# Fitting a two-helix minibinder to a Haemophilus Sel1 repeat protein

The target, a Sel1 repeat family protein from Haemophilus, possibly one domain of it: MNKFKITVTTILLGLSLISVSTYTSAWTAEQSKIAAAMSDRLMQAVNEVEARNYSKAIEYAEPVANTPITEYNQEIVVMAQFFLGYSHLAKKNKKKAILWLQKACKNGHSDSCEMLENNKK

The 65-residue starting binder: VRERRRRRYRKVAEEYREFRRALAEAESGDGSPEQRDRPRRAFARFFKLLFALFAENREEIADLL

Co-folded model of the target and the binder:
């Protein structure tokens, strides 16, 4: 990477770290309740993925994945989008899986980006 | 490989329960900075472990795509 690309990358990483720290350190009572409710549904989806119940995993994750992203829920929403991608792939719904993995990648889930890049080969 | 994943899954579930416990204590308390900080820290650990759990599926997912 040349000097300019390295500099831009460093600034973006620094901003991301600051943003994550700020968001995680500034929870109000209302934001805590929202995070808990969304995390409960996300954990239900995780339990269903571990049980290989991919249809139920999709059912639990989809409302979370469709929630508008805010500065307080981005990590939760993005992970739900990944779970939809993974669960649809496990059900052989490759087209839907790619769409959800693309959403997760666009919203900052680097593993989803890497999985999509490997698929293009 | 399956034993490692079960251990990581149990750790995810454990940190999730800690997040819920910390949140319940924060809701019943007077909202001190430490009470608000504990659920935040547990949430960060929970998500870090959850991310690591599913990062192990990278090759499986790439093969299925």
């Amino acid at each position: 990477m040349n000097k300019f690309k390295i500099t831009v990358t460093t600034i973006l990483l620094g901003l991301s770290l600051i943003s994550v720290s700020t968001y995680t350190s500034a929870w109000t009572a209302e934001q805590s309740k929202i995070a808990a409710a969304m995390s409960d549904r996300l954990m239900q989806a995780v339990n269903e993925v571990e049980a290989r119940n991919y249809s139920k995993a999709i059912e639990y994750a989809e409302p979370v994945a469709n929630t508008p992203i805010t500065e307080y829920n981005q990590e939760i929403v993005v992970m739900a989008q990944f779970f939809l991608g993974y669960s649809h792939l496990a059900k052989k719904n490759k087209k839907k899986a790619i769409l959800w993995l693309q959403k997760a990648c666009k919203n900052g889930h680097s593993d989803s980006c890497e999985m999509l890049e490997n698929n293009k080969k | 490989v399956r034993e490692r994943r079960r251990r990581r899954y149990r750790k995810v579930a454990e940190e999730y329960r800690e997040f819920r416990r910390a949140l319940a204590e924060a809701e019943s308390g007077d909202g001190s900075p430490e009470q608000r900080d504990r659920p935040r820290r547990a949430f960060a650990r929970f998500f870090k472990l959850l991310f690591a759990l599913f990062a192990e599926n990278r090759e499986e997912i790439a093969d299925l795509l």

The site is mostly helical. The binder's first helix follows target residues A36, D40, M43 and E50, while its second runs from the target's W27 across M79, F82 and Y86 to L89 and M115. All structures and effects here are computed, by comparing predicted interfaces, and none is measured.

## Helix 2 and the target's E50 edge

The first candidate is F43H/L64R/L65F. Binder F43 rests on target W27 and I76, L64 on L89, and L65 on L89, L101, M115 and N119. The model suggests that affinity stays about where it was, so the starting design remains the current lead. H43 adds a hydrogen bond to target S39, but R64 sits near the like-charged target R52, so gains and costs may cancel.

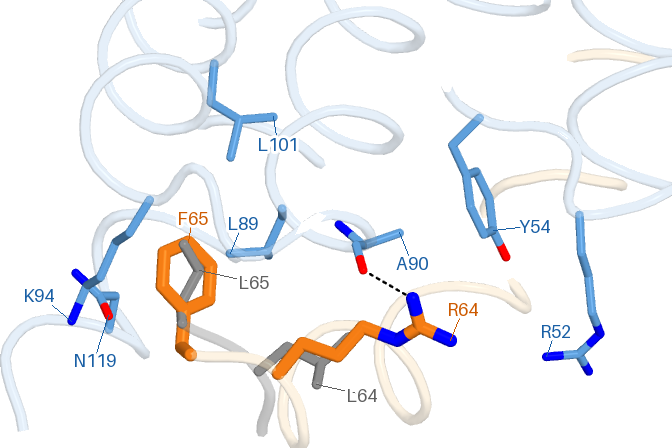
L65F and L64R near target L89, L101 and R52, with old side chains gray, new ones orange and target residues blue. The close-ups each come from a single predicted structure, whose polar contacts are dashed; the text goes by what most predictions agree on, which may be fewer bonds.

F54H changes a ring nestled among target V46, V49, F82, F83 and Y86. When you put it into the binder, predicted affinity falls. Histidine shifts toward target H109 and D111, hydrogen bonding to H109. That probably cannot repay leaving most of a hydrophobic pocket.

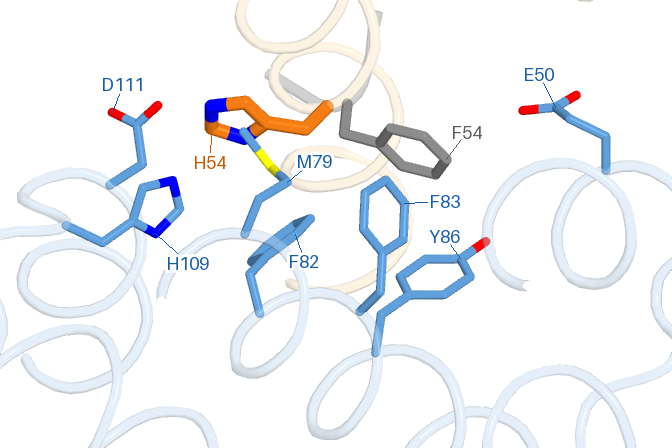
F54H with target F82, F83, Y86 and H109.

R5N replaces the arginine that forms a salt bridge with target E50. In terms of predicted binding, it makes the binder inferior to the current lead. Short, neutral asparagine finds no steady partner, so the lost charge pair is a likely cost.

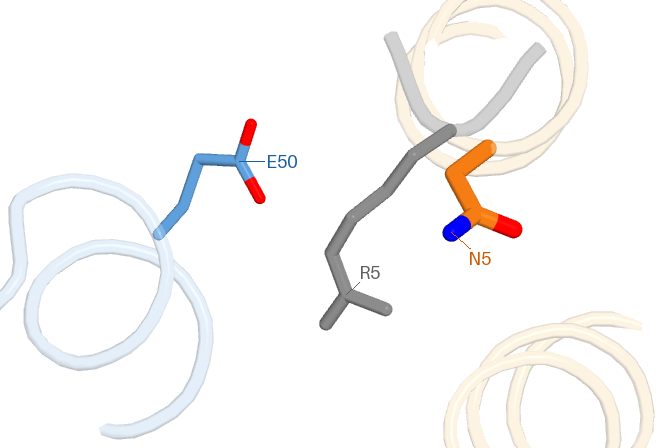
R5N beside target E50.

R5L/E27N/F47W/A62I alters that same arginine, along with F47, which lies against target L42, E75, I76 and M79. Binder E27 and A62 only graze the target. With these mutations, the modelled association deteriorates sharply. No reliable pose emerges, so there are no contacts to show which mutation is responsible.

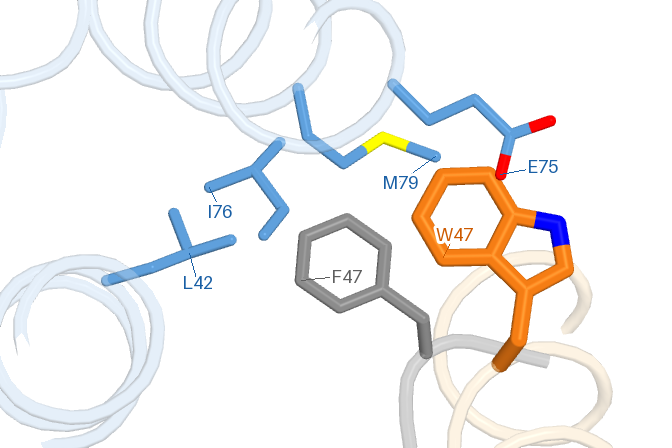
F47W with target L42, E75, I76 and M79.

## Around the target's W27 and I76, and along helix 1

R40Q changes a residue that hydrogen bonds to the target backbone at T24 and S25. It is expected to raise affinity, and it becomes the current lead. Glutamine bonds to the backbone of target S25 and W27 and leans on A26 and W27. A shorter, neutral amide may fit this loop more closely.

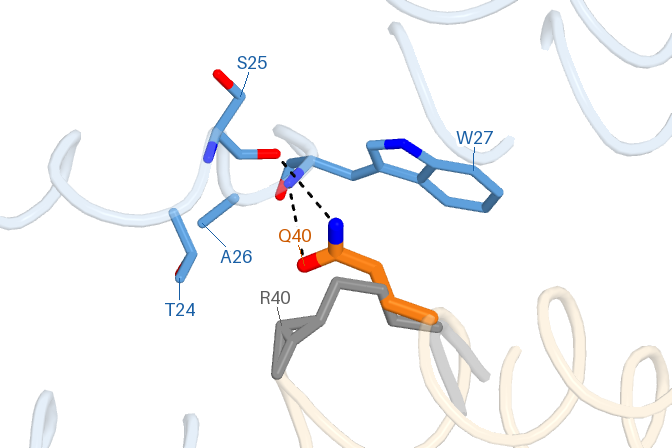
R40Q beside target T24, S25, A26 and W27.

R5F puts a ring in place of the salt bridge to target E50. The model suggests that this leaves affinity lower than before. Phenylalanine lies against E50 without complementing its charge. Binder R6 takes over the bridge, but Y16 and Q40 lose backbone hydrogen bonds to the target, so the cost may be partly indirect.

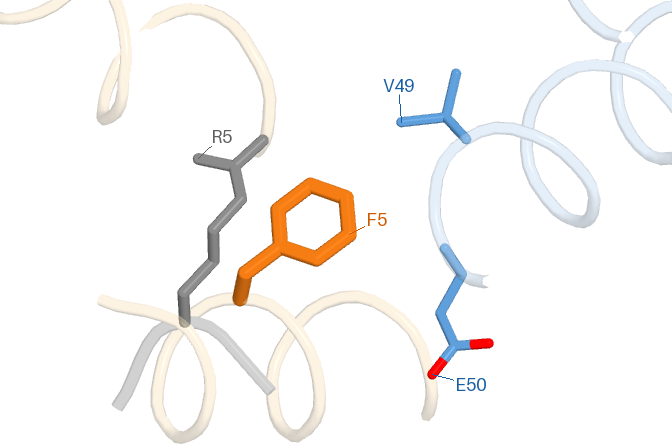
R5F near target V49 and E50.

G31Y/F47L pairs a loop glycine that has no steady contact with the ring lying on target L42, E75, I76 and M79. When you put both into the binder, predicted affinity rises, and both carry forward. L47 keeps only E75 and I76, and Y31 has no steady partner. Binder Y9 and V12 now reach target M43, so the smaller leucine may let the helices settle, though neither mutation is isolated.

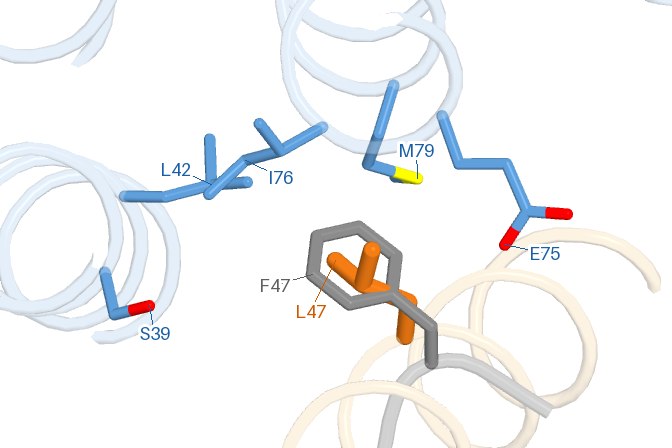
F47L with target L42, E75, I76 and M79.

In R36L/F43W/A44R/A62L, only F43 starts with steady contacts, to target W27 and I76. For predicted binding, this candidate is superior to the current lead and replaces it. W43 adds target A35 and a hydrogen bond to S39, as an indole's broad ring and NH allow. L36 covers target W27 and T28, L62 reaches M115, and R44 brushes E75. The extra buried surface plausibly helps, but the credit is shared.

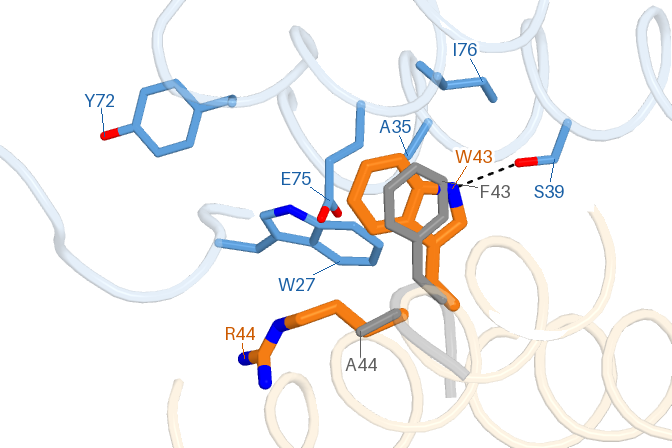
F43W and A44R near target W27, A35, S39, E75 and I76.

L23F/L47M/F51Y changes residues touching target S32, E75 and I76, and M79 and H109, respectively. With this trio, the modelled association seems to weaken. F23 and M47 broaden their contacts, while Y51 trades H109 for E75. Binder R5 and Y9 lose their polar links to target E50 and N47, perhaps because the pose shifts.

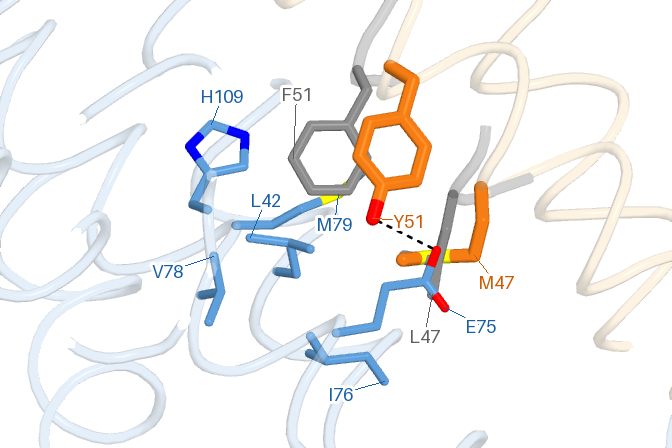
F51Y and L47M with target E75, I76, M79 and H109.

## The polar contacts and the face around target Y86

R5S/R20L/E60Q replaces the salt bridge partners of target E50 and D40, plus a hydrogen bond partner of Y86. It is expected to lower affinity. None of the new residues holds a steady contact, which suggests that these polar links matter collectively.

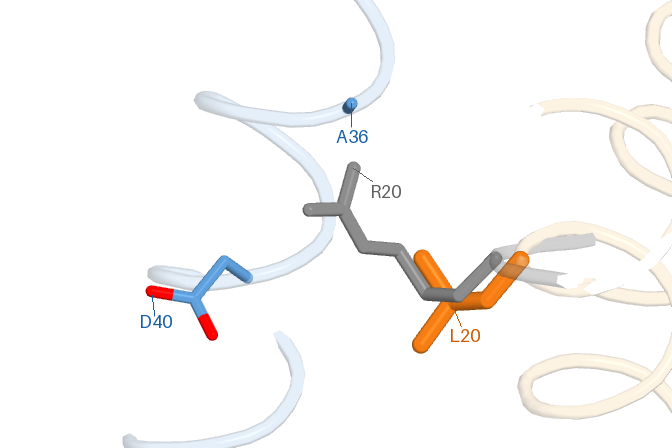
R20L near target A36 and D40.

N57G removes a side chain that rests on target Y86 and hydrogen bonds to it. The model suggests that affinity ends up lower. Glycine hardly reaches Y86, and binder E60 stops packing there too. Glycine's flexibility may also loosen the helix.

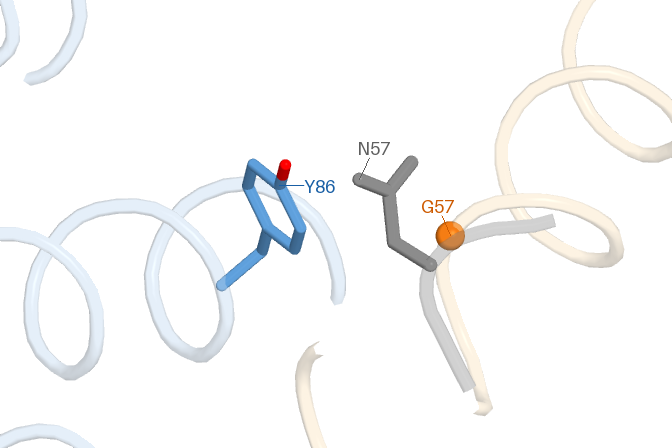
N57G beside target Y86.

In L36Y/L53V/L65Y, L36 covers target W27 and T28, L53 grazes E50, and L65 sits among L89, L101, M115 and N119. When you make these mutations, predicted affinity falls. Y36 gains target A29 and S32, but V53 has no steady contact and Y65 only skims L89 and N119. Lost packing at the binder's tail may contribute, as may the lost R5 salt bridge.

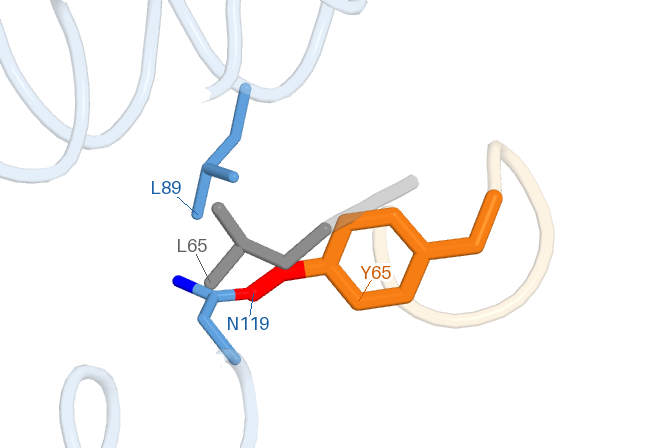
L65Y near target L89 and N119, with the old binder laid onto the new pose.

F46V/F54Q/E60R changes the ring on target S39 and M43, the ring in the F82 and F83 pocket, and a partner of Y86. In predicted binding, the result is far inferior to the current lead. R60 still bonds to Y86, but V46 of the binder scarcely reaches M43. Q54 keeps only F82 and, like histidine earlier, bonds to target H109. Losing so much aromatic packing is the likely cause.

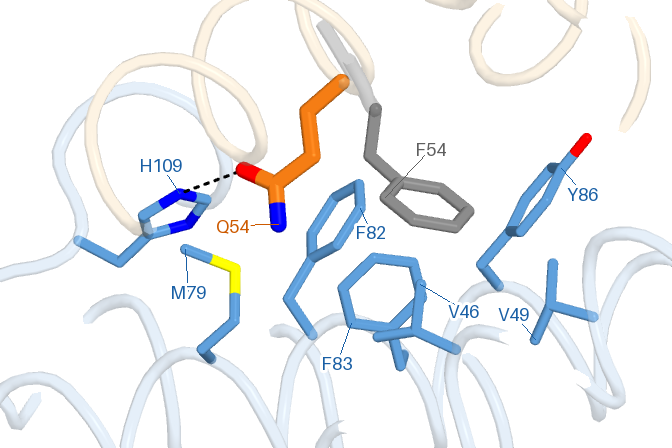
F54Q with target V46, F82, F83, Y86 and H109.

A55M enlarges a residue with no steady target contact. With it, the modelled association deteriorates. Methionine reaches target F82 and D111, but binder E60 lets go of Y86. The added bulk may nudge the helix out of place.

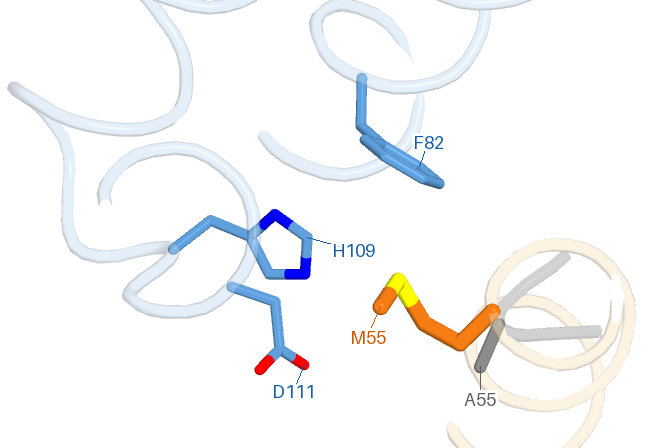
A55M near target F82, H109 and D111.

## The hydrophobic center and the target's L89 patch

F19A/Y31H/F54V/L64I alters F19 on target W27, A35 and A36, Y31 on A29 and K33, F54 in its pocket, and L64 on L89. It is expected to lower affinity greatly. I64 gains contacts, but A19 has no steady ones, H31 keeps only A29, and V54 misses target V46, V49 and Y86. Valine is hydrophobic, so size probably matters here too, although the other mutations blur that reading.

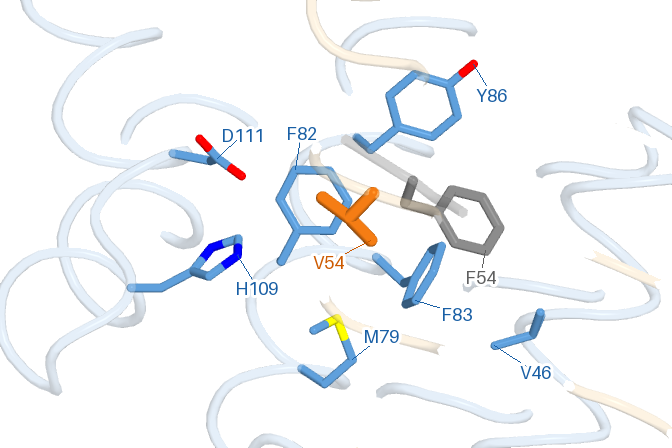
F54V with target V46, M79, F82, F83 and Y86.

L50K/F51N changes neighbors that share target M79, with L50 also on L42 and V46, and F51 on H109. The model suggests that affinity drops a long way. K50 retains only M79, and N51 makes no steady contact. A charge and a small amide are probably poor matches for this oily surface.

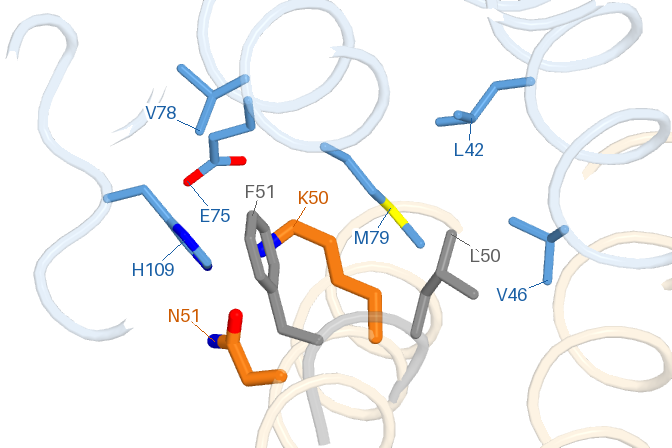
L50K and F51N near target L42, V46, M79 and H109.

L50V/D63E shortens the same leucine and changes an aspartate with no steady contact. When you put these into the binder, predicted affinity holds, and the current lead stays. Binder V50 touches target V46, M79 and F83, while E63 remains free. A smaller side chain seems acceptable here if it stays hydrophobic.

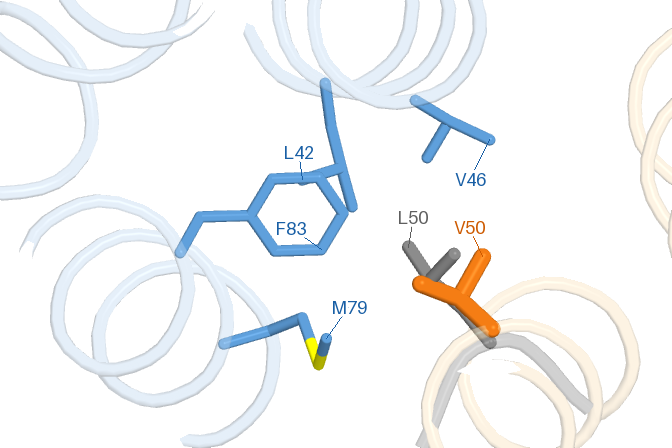
L50V with target L42, V46, M79 and F83.

L50V/R58I/I61L combines that valine with changes to R58, on target M115, and I61, on F82, Y86, L89 and M115. In predicted binding it is superior, and it becomes the current lead. I58 fits among target F82, Y86, L89, L101 and M115, while L61 keeps Y86 and L89. Since L50V made little difference alongside D63E, the other two mutations probably supply the gain by repacking this hydrophobic patch.

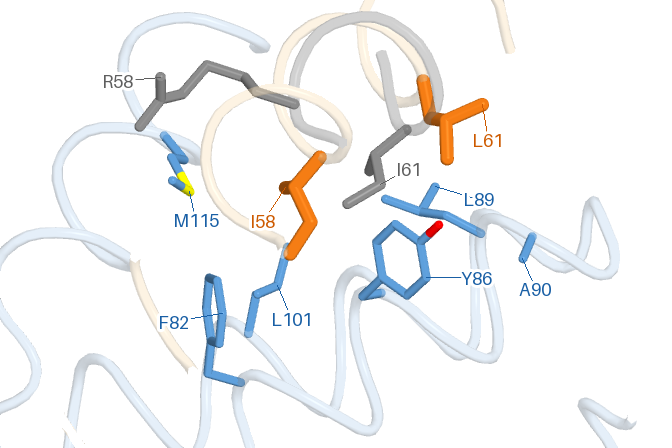
R58I and I61L near target F82, Y86, L89, L101 and M115, with the old binder laid onto the new pose.

R5F/P39A revisits the bridge to target E50 and replaces a proline that grazes W27. With this pair, the modelled association seems to hold, so the current lead is kept. F5 again lies against E50, and A39 still grazes W27. The contacts do not explain why R5F is tolerated this time; P39A or the intervening mutations may compensate.

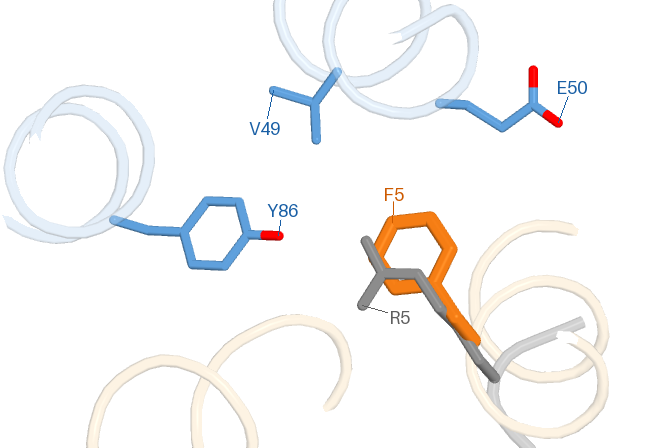
R5F near target V49, E50 and Y86.

## What this target wants

The best design carries G31Y/R36L/R40Q/F43W/A44R/F47L/L50V/R58I/I61L/A62L. It has a confidently modelled interface and is predicted to bind far better than the start.

Its sequence: VRERRRRRYRKVAEEYREFRRALAEAESGDYSPEQLDRPQRAWRRFLKLVFALFAENIEELLDLL

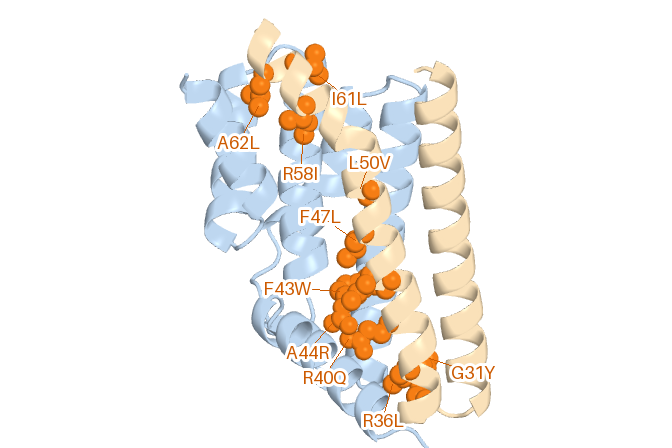
The final complex, with the target pale blue, the binder pale orange and side chains that differ from the start as orange spheres.

The predictions favor a hydrophobic stripe along the binder's second helix. Phenylalanine at 54 fills the pocket of target V46, V49, F82, F83 and Y86, supported by rings at 46 and 51 and aliphatic residues at 47 and 50. Leucine or isoleucine at 58, 61, 62 and 65 covers the patch around target L89. At the other end, binder F19, L36, W43 and the neutral Q40 gather around target W27.

Along the edge, the favored designs keep binder R20 against target D40, Y9 and Y16 as hydrogen bonding partners, and R5 against E50, though R5 is replaceable in one setting. The predictions discourage polar residues at binder positions 50, 51 and 54, shrinking the interface rings at 19, 46 and 54, methionine at 55 and glycine at 57. A new contact tends not to pay when it displaces established ones.